# Fitting a nanobody to a streptococcal Tdi1 domain protein

How does a binder grip a surface that is part exposed loop and part helix, with polar groups scattered among greasy side chains? That is the problem posed by this site on a T6SS immunity protein Tdi1 domain-containing protein from Streptococcus. All structures and binding effects here are computed estimates, and none has been measured.

Target sequence: MSFFNLFKKQKETELFAHFLRKFPPGKQISNISAEQLANYNHRLPQELQDFLLQHGERELADGLLTIINPKDYQGTLNAWLGQDTLDRIPLFKTAFGDLIYYRHLDDTTSDIALLDIHYRQTPVLAYQWQDFFSQLALEDQFTTDLLKQPLYQEAVKSLGPLAPNECYFFTPALVFGGSEQADYLDKGDLLVHHHILQNAV

Starting nanobody sequence: QVQLVESGGGLVQAGGSLRLSCAASGISISRNEMAWYRQDPGKQRALVARIAVFGFTKYDDSVKGRFTISRDNAKNTVHLQMNSLKPEDTAVYYCNADLNQNGQSYWGQGTQVTVSS

Folding the sequences together gives this model.
Amino acid sequence: MSFFNLFKKQKETELFAHFLRKFPPGKQISNISAEQLANYNHRLPQELQDFLLQHGERELADGLLTIINPKDYQGTLNAWLGQDTLDRIPLFKTAFGDLIYYRHLDDTTSDIALLDIHYRQTPVLAYQWQDFFSQLALEDQFTTDLLKQPLYQEAVKSLGPLAPNECYFFTPALVFGGSEQADYLDKGDLLVHHHILQNAV
Amino acid sequence: QVQLVESGGGLVQAGGSLRLSCAASGISISRNEMAWYRQDPGKQRALVARIAVFGFTKYDDSVKGRFTISRDNAKNTVHLQMNSLKPEDTAVYYCNADLNQNGQSYWGQGTQVTVSS
Repeated sequence: MSFFNLFKKQKETELFAHFLRKFPPGKQISNISAEQLANYNHRLPQELQDFLLQHGERELADGLLTIINPKDYQGTLNAWLGQDTLDRIPLFKTAFGDLIYYRHLDDTTSDIALLDIHYRQTPVLAYQWQDFFSQLALEDQFTTDLLKQPLYQEAVKSLGPLAPNECYFFTPALVFGGSEQADYLDKGDLLVHHHILQNAV
Repeated sequence: QVQLVESGGGLVQAGGSLRLSCAASGISISRNEMAWYRQDPGKQRALVARIAVFGFTKYDDSVKGRFTISRDNAKNTVHLQMNSLKPEDTAVYYCNADLNQNGQSYWGQGTQVTVSS
């Protein structure tokens, strides 16, 4: 192994190590296999595929963030985006049912975006996928604002923990005049709630 | 009722500086990717700079190191600081918000930047 290859491997290991120190891995929900990721070859970087293979579907930070199997969420993401594609690859879900996904833009260009199901928006989060793990995810604002950690703590207290396929959400939905407040929280099946919100317009 | 209003354009000597501002109403810039585009006569609009929700930026290669995009969430305003201006920077500059959720994109009216040699 050359010096440059060893140095690159150490940097990539440190990149995920810092992220997982902030979002400690919890219980594994299921395995993710190389066969399941094969459709993302030439789209998803090998480093991200290895990350998924190593950890599987797994809660992070007590369920505030979850590593997901892309195959189980590809359909709902595509429905939100209005296109049938493998170039938008869901990697994480939040406790509130949002998805964080990788965008393959061309052979040299990629980024990380958010599917915000409550505001019905798909903003870009980082213009290089490495910056998501090494910078954005480590910011307090990511945890407090995007992941809604204070509201998550209220939700767990009032509604109890989530089952693996559940998320918290707002009743009424924010687009129908709801509010990001604990009194308006409910929980239920994530994919069912995605379907409800997708068809609400 | 989304409105983007650019200001700060004008005539400037080569090597000079300008600061463009984009005041937004009807949307929150804190939840949206914001961008500056330019348009040369007879051409399509081209990306100059963009800023992601949490502050990462991306620039066209021709302006890297000379232009800086920034936002002021409290004033709901996006800026483009343009330094070391060249005659080839002459164009109409547009502020842009791209919501993505239903293909909707909002544009300002544009502000002219003219750089004399």

Numbering runs sequentially along each chain, without an antibody numbering scheme. The site comprises the target's Y119–Q128 loop and its helical residues D131, Q135, L136, Q141, D145 and L146. Every edit is in the nanobody, and each design is built on and compared with the template, the best design so far.

## A52G

For predicted binding, is A52G an upgrade or a downgrade?

Result: A large downgrade. A52 in CDR2 rests against the target's Y127 and hydrogen-bonds to it through the backbone. With glycine, no reliable complex is predicted. Glycine keeps the backbone groups, so the likely cause is the missing methyl group or a floppier loop.

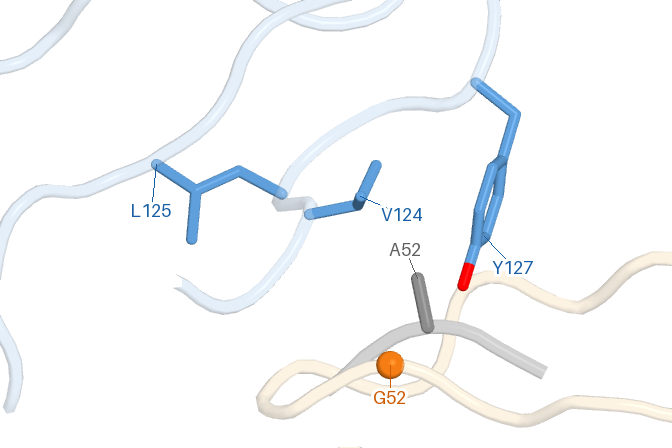
A52G beside target V124, L125 and Y127, with the old side chain in gray, the new in orange and target residues in blue. Throughout, dashed lines are the polar contacts of just the one model drawn; only those that persist from model to model count as bonds in the text.

## F54V + L99K

Is F54V + L99K predicted to bind less well than the template?

Result: Yes, far less well, with no dependable placement on the target. F54 in CDR2 lies against target L125, L136, Q141 and L146, while L99 in CDR3 only grazes Q121 and T122. Valine may be too short for the leucine patch, though the new lysine could also contribute.

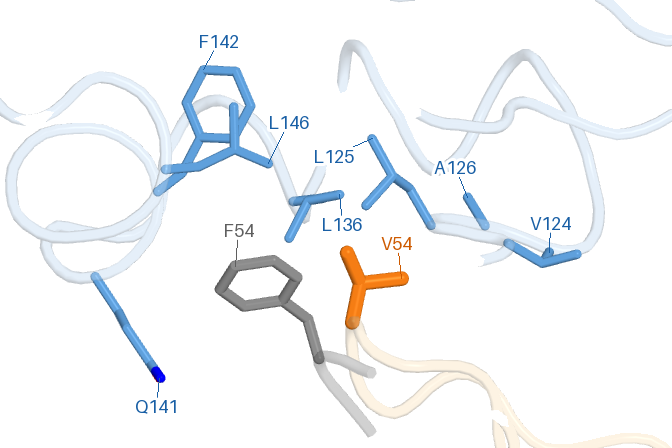
F54V, overlaid on the earlier design's pose, near target L125, L136, Q141 and L146.

## F56V + T57P

Any predicted binding penalty from F56V + T57P?

Result: Yes, a heavy one, and the binding mode becomes uncertain. F56 in CDR2 spans target A126, Y127, D131, Q135 and L136; its neighbor T57 merely brushes Y127. Valine shortens the reach and proline constrains the backbone, so either could be responsible.

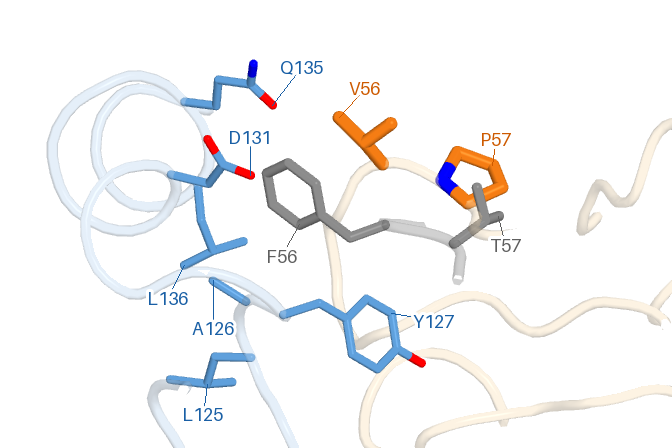
F56V + T57P near target A126, Y127, D131, Q135 and L136.

## E33F + R50Q

True or false: E33F + R50Q strengthens predicted binding.

Result: False; predicted binding gets much weaker, and no convincing arrangement emerges. E33 in CDR1 touches target V124 and Y127 and hydrogen-bonds to the latter, while R50 in CDR2 also leans on Y127. Phenylalanine cannot supply that bond and glutamine is shorter than arginine, so the pair probably dismantles the tyrosine's surroundings.

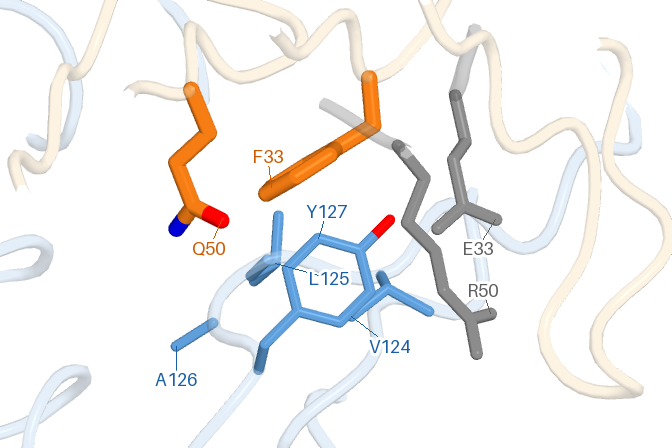
E33F + R50Q near target V124 and Y127.

## N32Y + F54Y

Going by the predictions, should I prioritize N32Y + F54Y?

Result: Yes; predicted binding rises, and this becomes the template. In CDR1, N32 hardly reaches target Q121, whereas Y32 presses against it and forms a hydrogen bond. Y54 keeps phenylalanine's partners, L125, L136, Q141 and L146, and its hydroxyl may suit the patch's polar rim. The nanobody's R31 also gains contact with Q121, while its Q101 loses a bond to the target's R120 backbone. The credit cannot be divided between the edits.

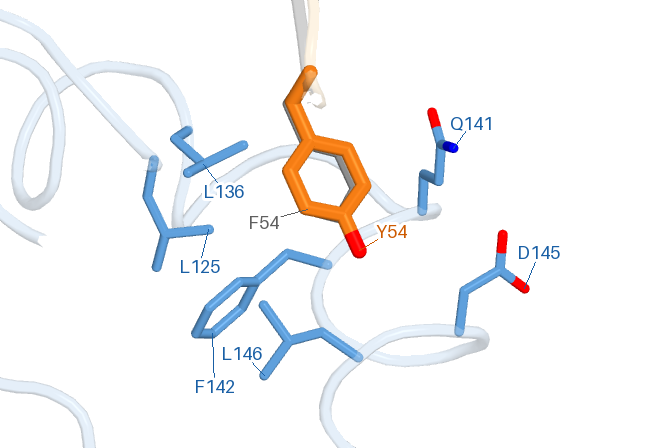
F54Y near target L125, L136, Q141, D145 and L146.

## T57V

Would T57V be expected to bind less well than the template?

Result: No, comparable binding is predicted, and the template stays. Threonine and valine are similar in shape, and each only skims target Y127. The hydroxyl seems to matter little.

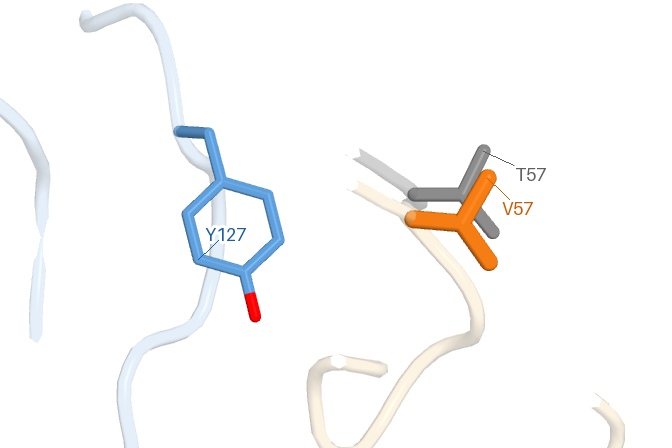
T57V beside target Y127.

## Y54R + F56L

Is Y54R + F56L a predicted upgrade or downgrade?

Result: A steep downgrade, leaving no trustworthy complex. Y54 covers the target's leucine patch, and F56 covers the adjoining surface from A126 to the helix bearing L136. Both rings go at once. Placing arginine's charge among leucines is a plausible cost, but leucine at 56 may also fit poorly.

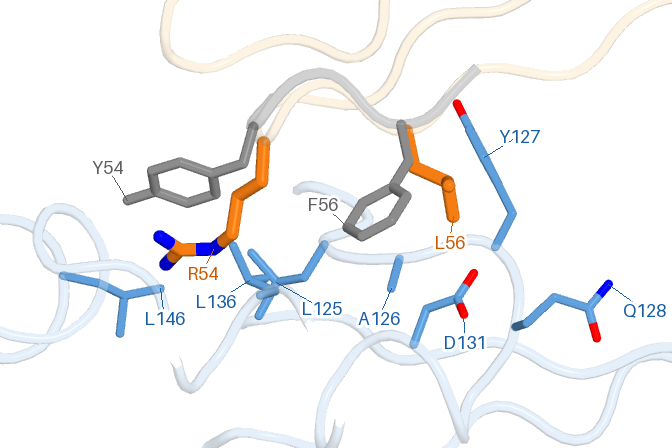
Y54R + F56L, overlaid on the earlier design's pose, near target L125, Y127, L136 and L146.

## F56M

Is F56M predicted to bind less well than the template?

Result: No, it is predicted to bind better and becomes the template. Methionine retains contact with target A126, D131, Q135 and L136 but gives up Y127. Elsewhere, the nanobody's Y32 lets go of Q121 and its Y54 leaves L136. These losses do not explain the gain; perhaps a long, flexible side chain settles against the helix more easily than a rigid ring.

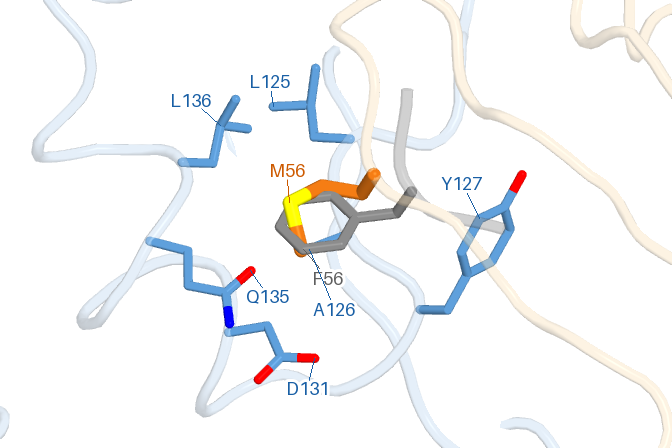
F56M near target A126, Y127, D131, Q135 and L136.

## K58E + Q101T

Is any binding penalty expected from K58E + Q101T?

Result: None; it is a predicted bonus, and both edits join the template. In CDR3, Q101, which in this template again bonds to the target's R120 backbone, gives way to a threonine that touches Q121 and hydrogen-bonds to both the backbone and side chain of T122. A short hydroxyl-bearing residue appears well matched to this exposed loop. Position 58 in CDR2 lies against Y127 with either charge, and its share of the gain is unknown.

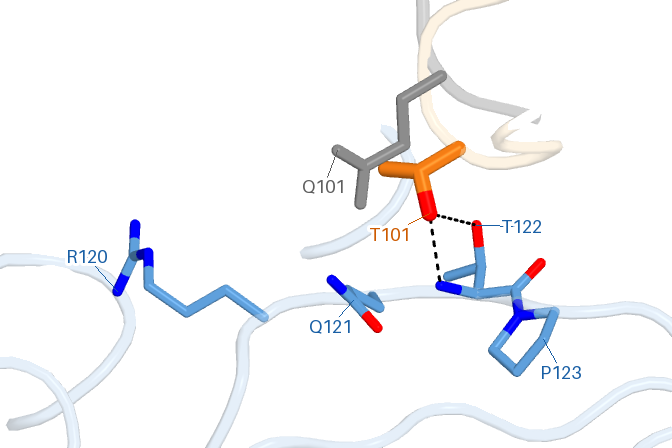
Q101T beside target R120, Q121 and T122.

## Y32N + N100S

True or false: Y32N + N100S is expected to strengthen binding.

Result: False; predicted binding weakens. Neither tyrosine nor asparagine at 32 holds a steady target contact here. In CDR3, N100 bonds to the target's V124 backbone, whereas S100 sits against T122 and hydrogen-bonds there instead. The contacts alone do not reveal which edit hurts.

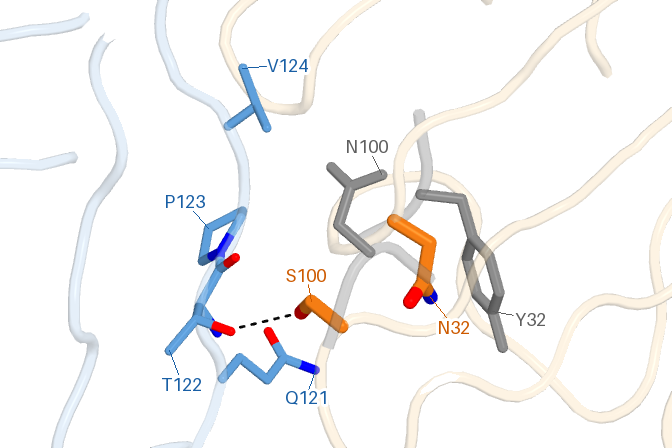
N100S + Y32N near target Q121, T122 and V124.

## N100S

Do the predictions give me a reason to prioritize N100S alone?

Result: No particular reason; predicted binding is about unchanged, and the template keeps N100. Serine trades the bond to target V124 for simple contact with T122, so that bond seems dispensable. This points to Y32N as the liability in the previous design, at least alongside serine. Y32 may help indirectly, perhaps by shaping CDR1.

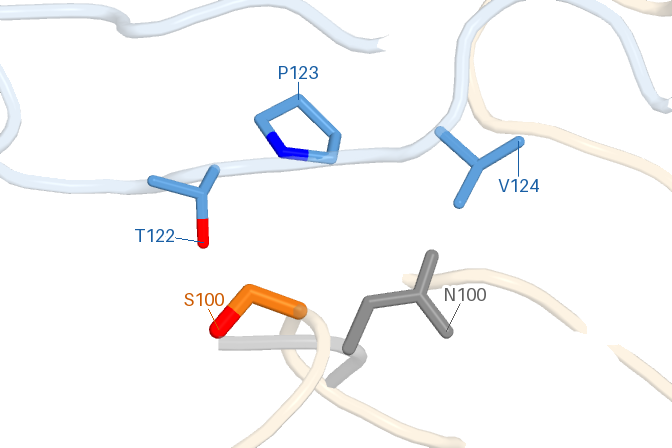
N100S beside target T122, P123 and V124.

## R31D + N100E

Would R31D + N100E be expected to bind less well than the template?

Result: Yes, weaker binding is predicted. R31 in CDR1 lightly touches target Y119 and Q121, and aspartate grazes only Q121. E100 preserves the bond to the V124 backbone and adds packing there, so the contacts offer little explanation. Both edits make the nanobody more negative, which may be unfavorable along this loop.

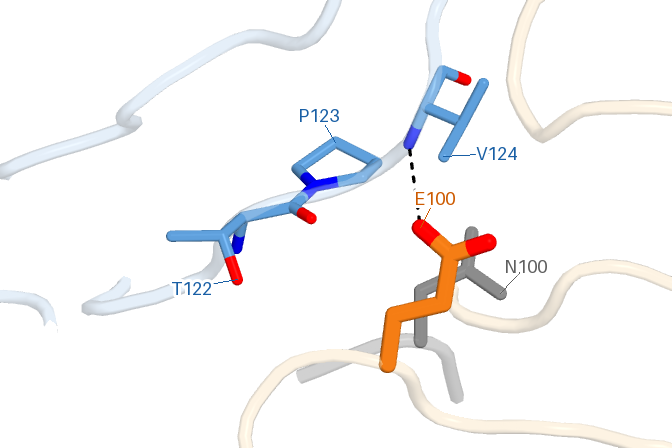
N100E beside target T122, P123 and V124.

## V53D + T101S

In predicted binding, is V53D + T101S an upgrade or a downgrade?

Result: A major downgrade. Aspartate at 53 in CDR2 still meets target P123, but sets a charge against a nonpolar ring where valine lay. S101 touches T122 without threonine's hydrogen bonds or its Q121 contact. Either change could be costly.

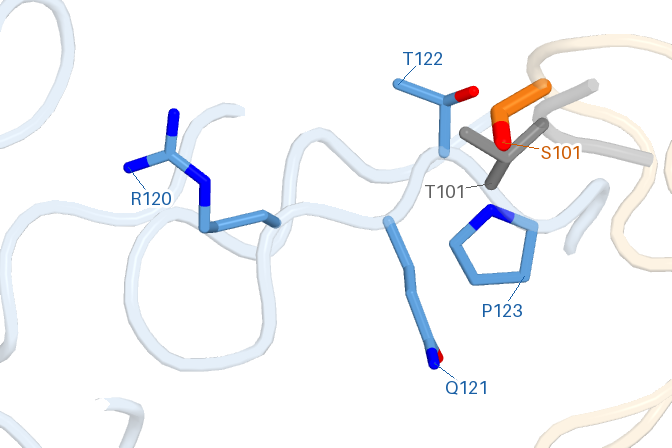
T101S beside target Q121, T122 and P123.

## R50K + I51Y

Is R50K + I51Y expected to bind less well than the template?

Result: Yes, less well. Lysine at 50 still lies against target Y127, and position 51 in CDR2 stays at its fringe, so the contacts leave the drop unexplained. Arginine's flat guanidinium group may suit the ring better, or the bulky Y51 may disturb the nanobody's own packing.

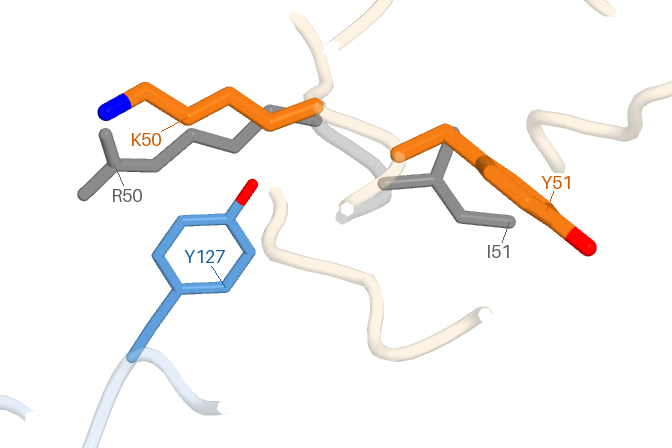
R50K + I51Y near target Y127.

## A52I + E58K

Does A52I + E58K carry a predicted binding penalty?

Result: Yes, a severe one, with no credible docking. Both A52 and E58 contact target Y127 in the template. Earlier templates dock with lysine at 58, so suspicion falls mainly on isoleucine, which may crowd the tyrosine and disrupt the backbone hydrogen bond.

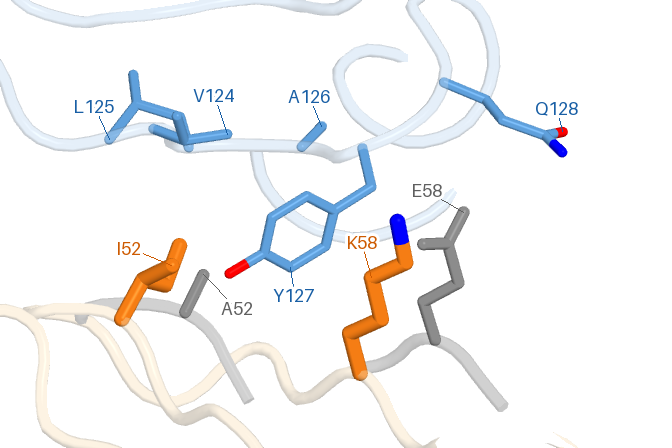
A52I + E58K near target L125, A126 and Y127.

## R31Q + V53F

True or false: R31Q + V53F improves modelled binding.

Result: False; modelled binding falls sharply. Q31 rests more fully on target Q121 than arginine does, and F53 still meets P123, so the contacts show no obvious defect. The ring may be too large for valine's place, or losing the positive charge at 31 may matter.

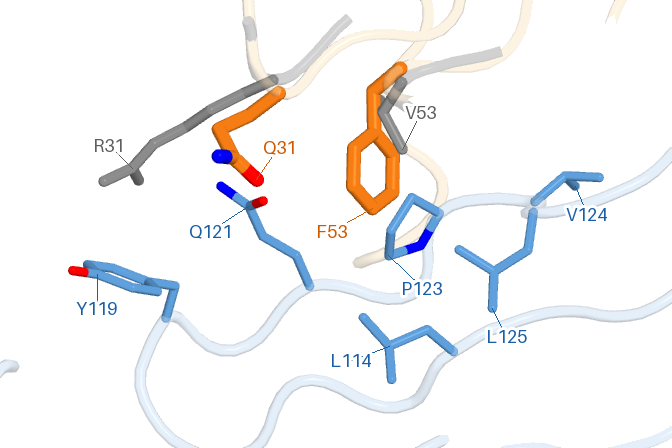
V53F + R31Q near target Y119, Q121 and P123.

## V53P + Y54F

On predicted binding, should I prioritize V53P + Y54F?

Result: No, deprioritize it; predicted binding falls. P53 keeps the contact with target P123, and F54 keeps those with L125, Q141 and L146. With partners unchanged, the cause is unclear: proline may strain CDR2, or the tyrosine hydroxyl may be missed.

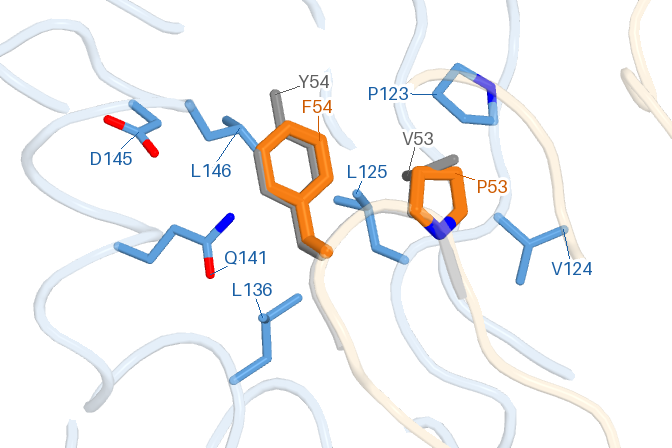
Y54F + V53P near target P123, L125, Q141 and L146.

## What this target wants

The best design carries N32Y + F54Y + F56M + K58E + Q101T. It is predicted to bind far better than the starting nanobody, with a confidently modelled interface.

Final nanobody sequence: QVQLVESGGGLVQAGGSLRLSCAASGISISRYEMAWYRQDPGKQRALVARIAVYGMTEYDDSVKGRFTISRDNAKNTVHLQMNSLKPEDTAVYYCNADLNTNGQSYWGQGTQVTVSS

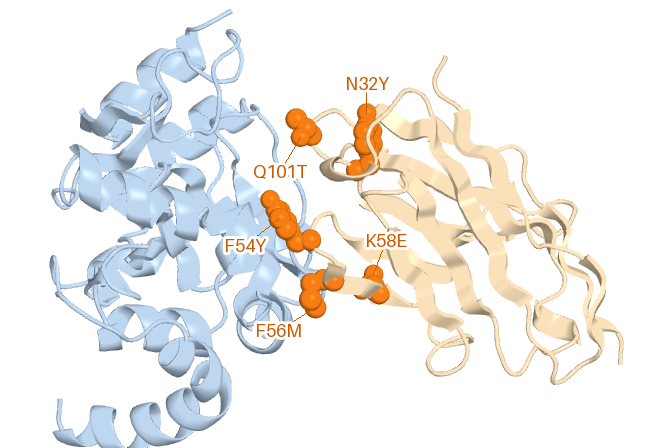
The whole final complex, with the target in pale blue, the nanobody in pale orange and side chains that differ from the start as orange spheres.

The predictions favor surrounding target Y127 with the nanobody's E33 as a hydrogen-bond partner, R50 and E58 alongside, and a small alanine at 52 bonding through its backbone. Toward the helices, they favor an aromatic residue at 54, here tyrosine against target L125, Q141 and L146, and flexible methionine at 56 against L125, A126, D131, Q135 and L136.

Along the target's loop, they favor compact, nonpolar valine at 53 against P123 and threonine at 101 bonding to T122. Nanobody Y32 appears worth keeping despite lacking steady contact, while position 57 tolerates valine and position 100 tolerates serine.

The predictions argue against glycine at 52 and, less directly because these edits come in pairs, against bulk at 52, short or charged residues at 54, branched aliphatic residues at 56, and replacing R31, E33, R50 or V53.